# Side chains at the interface of a minibinder and a TetR family regulator

The surface this binder covers is almost entirely helical. One stretch is rich in arginine, and another sets small side chains such as alanine and cysteine among larger polar and hydrophobic ones. It belongs to a TetR family transcriptional regulator from Cupriavidus.

Target sequence: MNSPSGIEAPPARQRRKQSDRREEAERRILQSAMELVSEKGVTGTTLGEVGERAGYSRGLPAHHYGNKEGLLTALVGRIGRNFRAARNAAGPWRPGLDAILGVVGLYIDRAASHDCATRALYIMFTEAFVSGGALAVALDQFNCASLAYFEGHLRIGIRKQEIRADVDPVAESIVILGALRGISAQFLLGSPHANPAQVRDALVGTMARALRPDPTA

Starting binder, 92 residues: GDADVDAAVATLYSDGSPSQEFIDFLSSLLNPLFSAARAGDDKAVDALVKKLKKVMKKAKKKAADVVVVLLDNGPDEITKKEYKALMKVLEL

This is the structural model for those sequences.
Amino acid sequence: MNSPSGIEAPPARQRRKQSDRREEAERRILQSAMELVSEKGVTGTTLGEVGERAGYSRGLPAHHYGNKEGLLTALVGRIGRNFRAARNAAGPWRPGLDAILGVVGLYIDRAASHDCATRALYIMFTEAFVSGGALAVALDQFNCASLAYFEGHLRIGIRKQEIRADVDPVAESIVILGALRGISAQFLLGSPHANPAQVRDALVGTMARALRPDPTA
Amino acid sequence: GDADVDAAVATLYSDGSPSQEFIDFLSSLLNPLFSAARAGDDKAVDALVKKLKKVMKKAKKKAADVVVVLLDNGPDEITKKEYKALMKVLEL
Repeated sequence: MNSPSGIEAPPARQRRKQSDRREEAERRILQSAMELVSEKGVTGTTLGEVGERAGYSRGLPAHHYGNKEGLLTALVGRIGRNFRAARNAAGPWRPGLDAILGVVGLYIDRAASHDCATRALYIMFTEAFVSGGALAVALDQFNCASLAYFEGHLRIGIRKQEIRADVDPVAESIVILGALRGISAQFLLGSPHANPAQVRDALVGTMARALRPDPTA
Repeated sequence: GDADVDAAVATLYSDGSPSQEFIDFLSSLLNPLFSAARAGDDKAVDALVKKLKKVMKKAKKKAADVVVVLLDNGPDEITKKEYKALMKVLEL
């Protein structure tokens, strides 16, 4: 039992058409979920409303994702993929310090745009702090992937002597991500007290001065 | 063995970016590394870390580019166990 050996796959051309429709539905559903979470929070967002906003039946999100927790978990994944795509499009940066500063700048610029993905992500973090569960696990795993990126480039930078040898890559990666998240939270609360580009440049400058070796050699 | 590592490192670049052949080779090591880490199979983790470190050693001055391939082609969500295994690869 368990094997669908009596069921043959559709022809390759037909399978690609079905895959395209499923991908489009997932894209629209997750985009609608992102928008609704950013507007109304997690509690205020229902699967039926997500389906309708996406232009599908009220039942389709539950069919794809099971329940709201499954939908939110998938949304975390989508947000991660979107940021990776944005990072790849903005690059390439030189490995090490250049990549760290480049991604820091990109992160702040996107947060400053008040995009619904950034807002939804922050709202989901605050929900997960209270509720835990699969959403908290997904966000922790997303966080770990973000930390791995910074830690990897910190280690590259140290090896290349672009970054001071006494920097602890583990601790420093947490500091970098913390600054990005703290600044994003401030932008989400309303009008900035300073030009967002000035904040980005200040952060990039602060990190560069802290990480670069002493030039007096 | 070492011959497959040498062959893989020779394919590192195509048209100024990492080749799909090299990405596929690293994925063939990274995916089992993450599976072994999730399973708590320390012996498998250690063996795969050793082989990935050998790739970096054979890449010499291009080792930073190997690390970039690992970081850019890894999953967007990793467990703490997977994180620790990946960091073992990146240590000196």

The binder's fourth helix lies against target P95, Y149 and I156. The loop that follows runs past target R84 and Q141, and the fifth helix meets the target around A148 and E151. All structures and binding outcomes here are computed, and none has been measured. Each trial makes one mutation in the reference, meaning the best design so far.

## D72W

Would D72W be a step backward for this binder? Yes, predicted binding worsens. On the fourth helix, D72 forms a salt bridge with target R87 and a backbone hydrogen bond to target R84. Tryptophan trades both for packing against target N88, G91 and P92, and binder L71 and P75 also lose their backbone bonds to R84. The new packing apparently cannot repay these polar losses, so D72 stays.

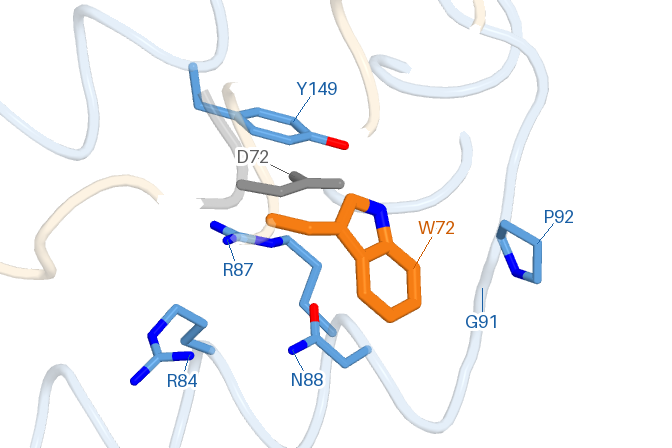
D72W, with the old side chain in gray, the new one in orange, and target R84, R87, N88, G91, P92 and Y149 in blue. Throughout, dashed lines are the polar contacts of just the one model drawn; the text counts only contacts that most of the models share.

## V68A

Is the V68A variant likely to gain or lose affinity? It is predicted to gain. This fourth-helix position rests on target P95 with either side chain, so the contacts do not explain the gain. Perhaps the smaller residue sits more comfortably against the proline ring, or alanine's stronger preference for helices helps. V68A joins the reference.

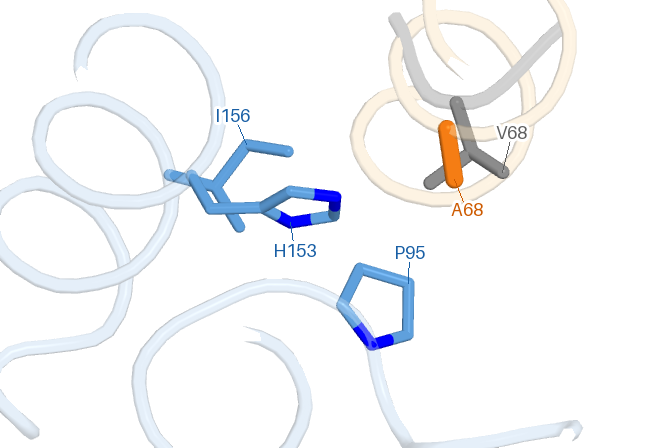
V68A with target P95, H153 and I156.

## I78Y

Does I78Y leave affinity intact? No, computed affinity drops. In the binder's loop, I78 makes a backbone-to-backbone hydrogen bond with target Q141 and nestles against target C144 and A145. Tyrosine keeps all of this and reaches target A148 too. An added contact need not mean a better fit, and this patch may prefer a compact hydrocarbon to a large ring. I78 is retained.

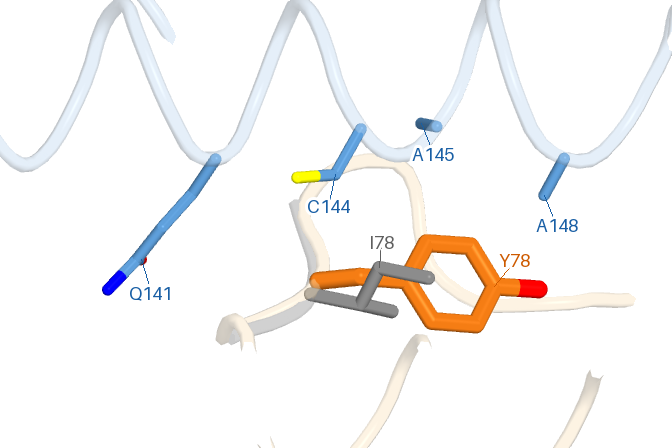
I78Y with target Q141, C144, A145 and A148.

## I78N

Would you agree that I78N makes a better binder than the reference? The prediction disagrees: it binds far worse. The variant cannot be placed reliably on the target, so there are no new contacts to inspect. Asparagine is close to isoleucine in size but polar, which suggests that hydrophobic contact with target C144 and A145 matters greatly. The reference is unchanged.

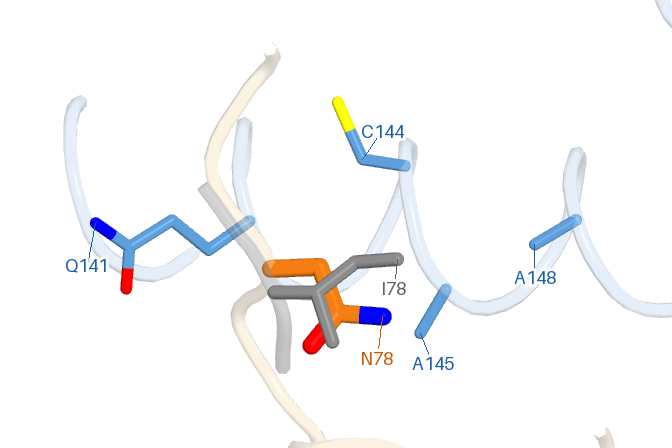
I78N laid onto the reference's pose, with target Q141, C144, A145 and A148.

## G74P

Would G74P set the binder back? Yes, modelled binding weakens. Glycine and proline alike only graze target R84 from this loop position, but with proline, binder L71 loses its contact with target Y149. Proline restricts the backbone and may disturb the turn out of the fourth helix. The mutation is dropped.

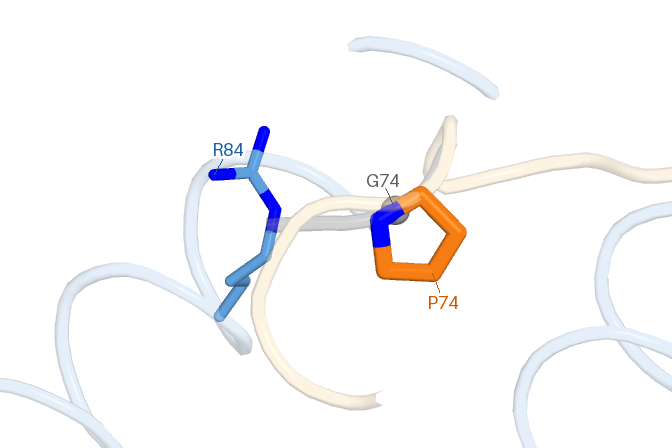
G74P with target R84.

## G74D

Should we expect G74D to raise or lower affinity? The prediction is that it lowers it. Aspartate merely brushes target R84, as glycine does, and forms no salt bridge despite its opposite charge. The contacts offer no explanation, but two very different replacements both faring worse suggests that the loop needs backbone angles that glycine adopts most easily. G74 stays.

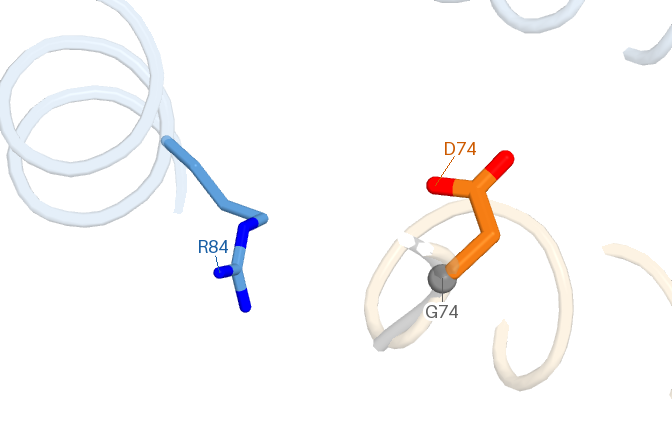
G74D with target R84.

## Y83K

Does affinity survive Y83K? Yes, it is predicted to hold. From the fifth helix, tyrosine lies on target L147 and A148 and hydrogen bonds to target E151. Lysine covers L147 and A148 as well, adds target C144 and forms a salt bridge with E151, while binder K80 loses its bridge to target D140. A long carbon chain with a charged tip seems able to stand in for a ring with a hydroxyl. With nothing gained, Y83 remains.

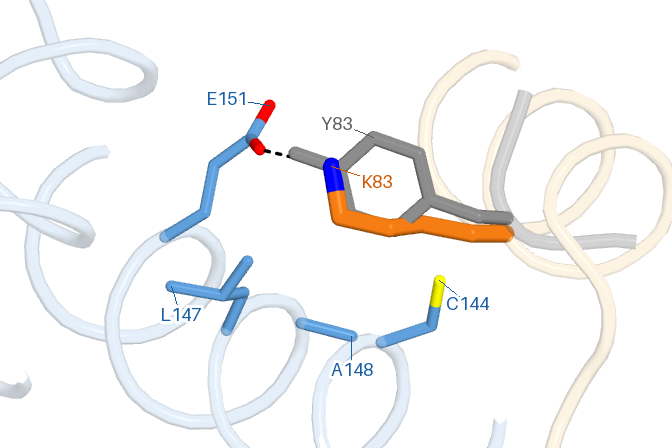
Y83K with target C144, L147, A148 and E151.

## L52F

Is it fair to claim that L52F improves on the reference? Yes, it is computed to bind better. Position 52, on the third helix, makes no lasting contact with the target as either residue. The changes appear in the fifth helix: binder L90 now touches target G152, and binder E91 gains a salt bridge with target R155 and a backbone hydrogen bond to target R159. The larger side chain may alter the binder's own packing and so reposition that helix. L52F is carried forward.

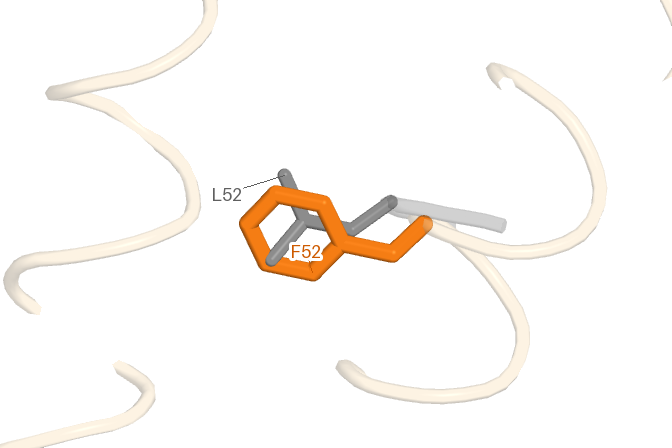
L52F, with no target residue close enough to be drawn.

## M87R

Would M87R be a step backward? No, it is a predicted step forward. Methionine, on the fifth helix, simply leans on target E151. Arginine keeps that contact, adds a salt bridge to it and reaches target V170. Binder Y83 also gains hydrogen bonds to the backbone of target L147 and A148, and binder L90 comes against E151. These gains appear to outweigh any repulsion from the nearby target R155. M87R enters the reference.

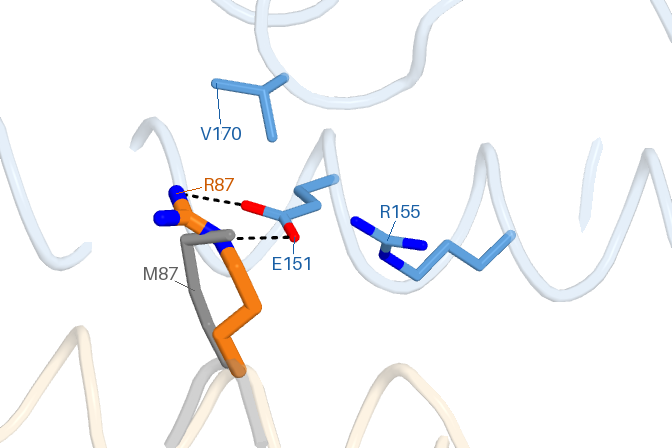
M87R with target E151, R155 and V170.

## E77F

Is E77F likely to gain or lose affinity? Likely neither, as computed affinity holds. Binder E77, in the loop, hydrogen bonds to the backbone of target G77 and touches target Q141 and F142. Phenylalanine gives up the bond but spreads over target T73, V76, G77 and A138 as well.

Its neighbours shift in response. Binder D76 trades packing on target G80 and R84 for contact with G77 and a salt bridge to target R81, while binder I78 leaves target C144. Gains and losses plausibly cancel, and E77 stays.

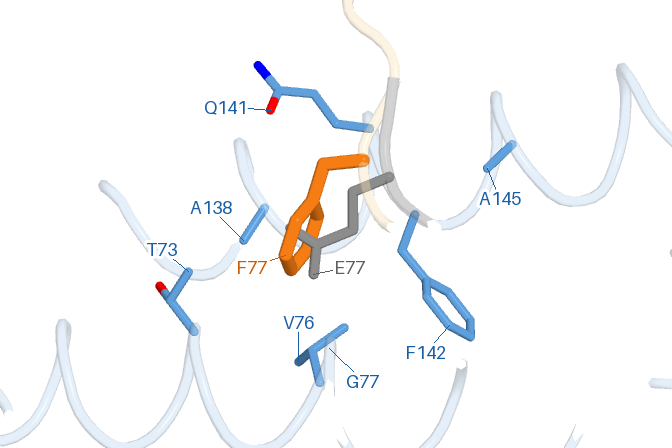
E77F with target T73, V76, G77, A138, Q141, F142 and A145.

## D65V

Does D65V leave affinity intact? Yes, the modelled affinity is about the same. This fourth-helix position only skims target P95, whether charged or hydrophobic, so it probably lies too near the rim for that difference to matter. The reference keeps D65.

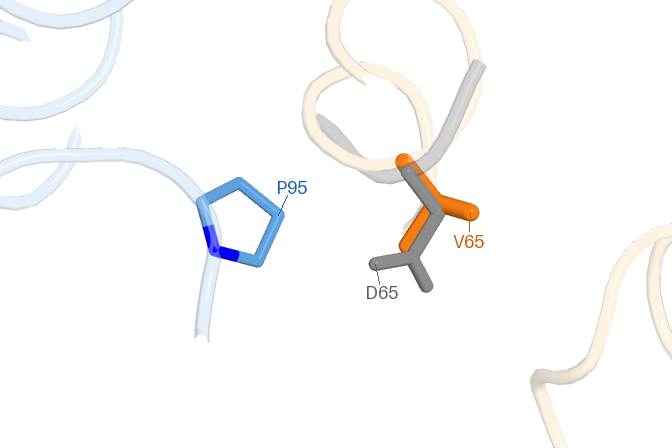
D65V with target P95.

## K80P

Would you agree that K80P binds better than the reference? The prediction says no, they are about equal. Early in the fifth helix, lysine forms a salt bridge with target D140. Proline instead touches target C144, and binder Y83 stops packing against target E151. Proline is often tolerated in a helix's first turn, and the salt bridge seems replaceable. K80 is kept.

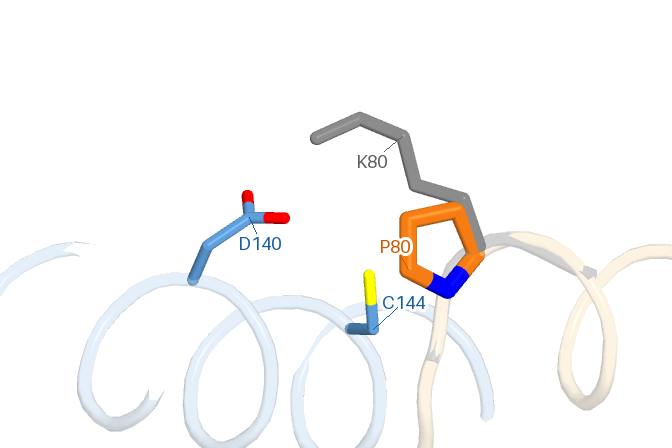
K80P with target D140 and C144.

## D76Q

Would D76Q cost the binder ground? No, in predicted binding it is more like standing still. Both side chains sit against target G80, R81 and R84 from the loop, but only aspartate forms a salt bridge with R84. That charge pair may be worth little once the cost of shedding water is paid. D76 remains.

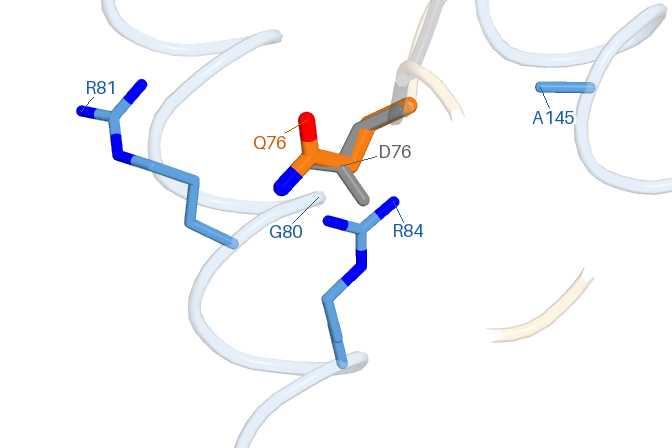
D76Q with target G80, R81, R84 and A145.

## T79N

Should T79N strengthen or weaken binding? Probably neither, since affinity is expected to hold. Threonine and asparagine are both small and polar, and each rests on target Q141 from the end of the loop, so they seem to do the same job. The reference is unchanged.

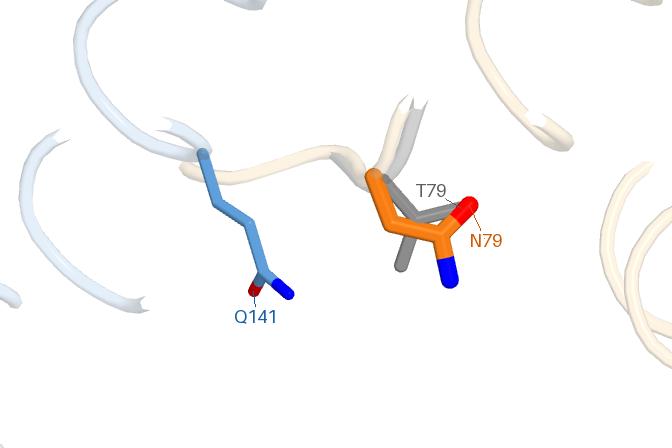
T79N with target Q141.

## R87Y

Does R87Y in the binder preserve affinity? No, predicted affinity falls. Tyrosine still touches target E151 and V170, and it replaces the close approach of like charges with a hydrogen bond to target R155. However, the salt bridge to E151 disappears, along with the bonds from binder Y83 to the target backbone and the bridge from binder D72 to the target's own R87. Arginine outranks both methionine and tyrosine here, which points to the value of its charge. It stays.

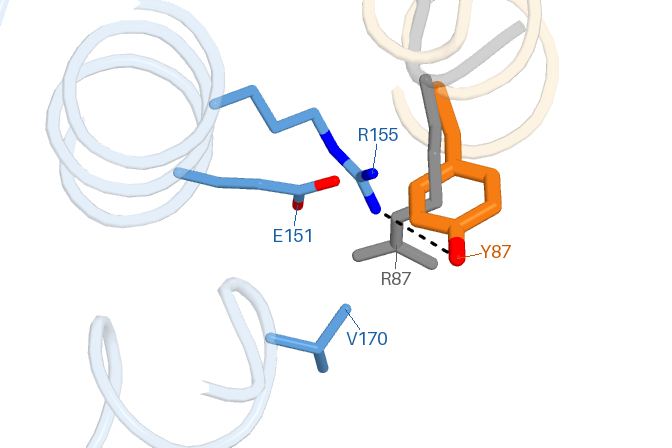
Binder R87Y with target E151, R155 and V170.

## I78W

Can we claim that I78W is a better binder than the reference? No, it is computed to bind far worse. Tryptophan keeps the backbone bond to target Q141 and the contacts with target C144 and A145, while binder D76 loses its packing against target R84. So small a change in contacts hardly explains so large a drop. As with tyrosine, the bulky ring may crowd the loop. I78 is retained.

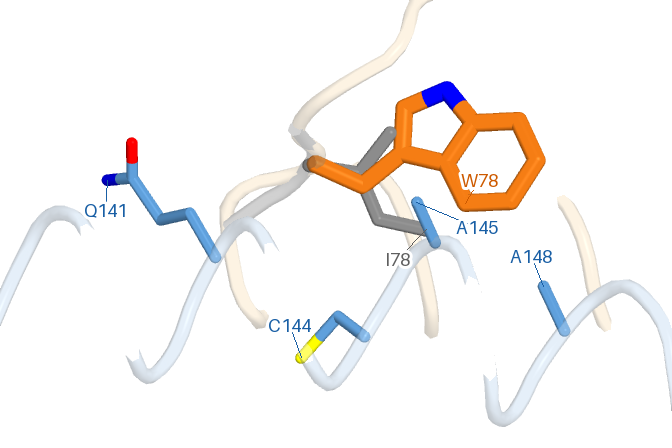
I78W with target Q141, C144, A145 and A148.

## V68A/L52F/M87R

The best design overall carries V68A/L52F/M87R. It is predicted to bind far better than the starting design, and its interface is modelled with confidence.

Final sequence: GDADVDAAVATLYSDGSPSQEFIDFLSSLLNPLFSAARAGDDKAVDALVKKFKKVMKKAKKKAADVVAVLLDNGPDEITKKEYKALRKVLEL

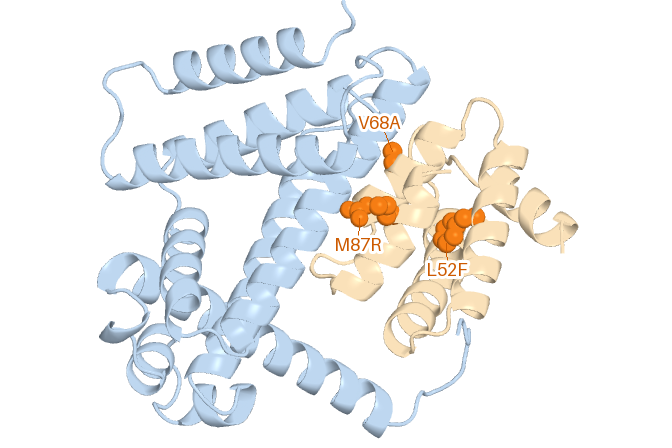
The whole final complex, with the target in pale blue, the binder in pale orange and the V68A/L52F/M87R side chains as orange spheres.

What, then, does this target want from a binder? In the binder's loop, the predictions favor a compact hydrophobic side chain at 78, with isoleucine against target C144 and A145, and glycine at 74. On the fourth helix, they favor a small residue at 68 beside target P95, and aspartate over tryptophan at 72, facing target R87. On the fifth, they favor arginine at binder position 87 to pair with target E151, and at 83 a side chain that can both pack and offer E151 a polar partner, as tyrosine and lysine do. Phenylalanine at 52 appears to help from outside the interface.

Binder positions 65, 76, 77, 79 and 80 each tolerate the one replacement tried, so not every salt bridge needs preserving. The predictions argue against large rings or a polar amide at 78, proline or aspartate at 74, and trading the charged residues at 72 and 87 for aromatic ones, even when the ring touches more of the target.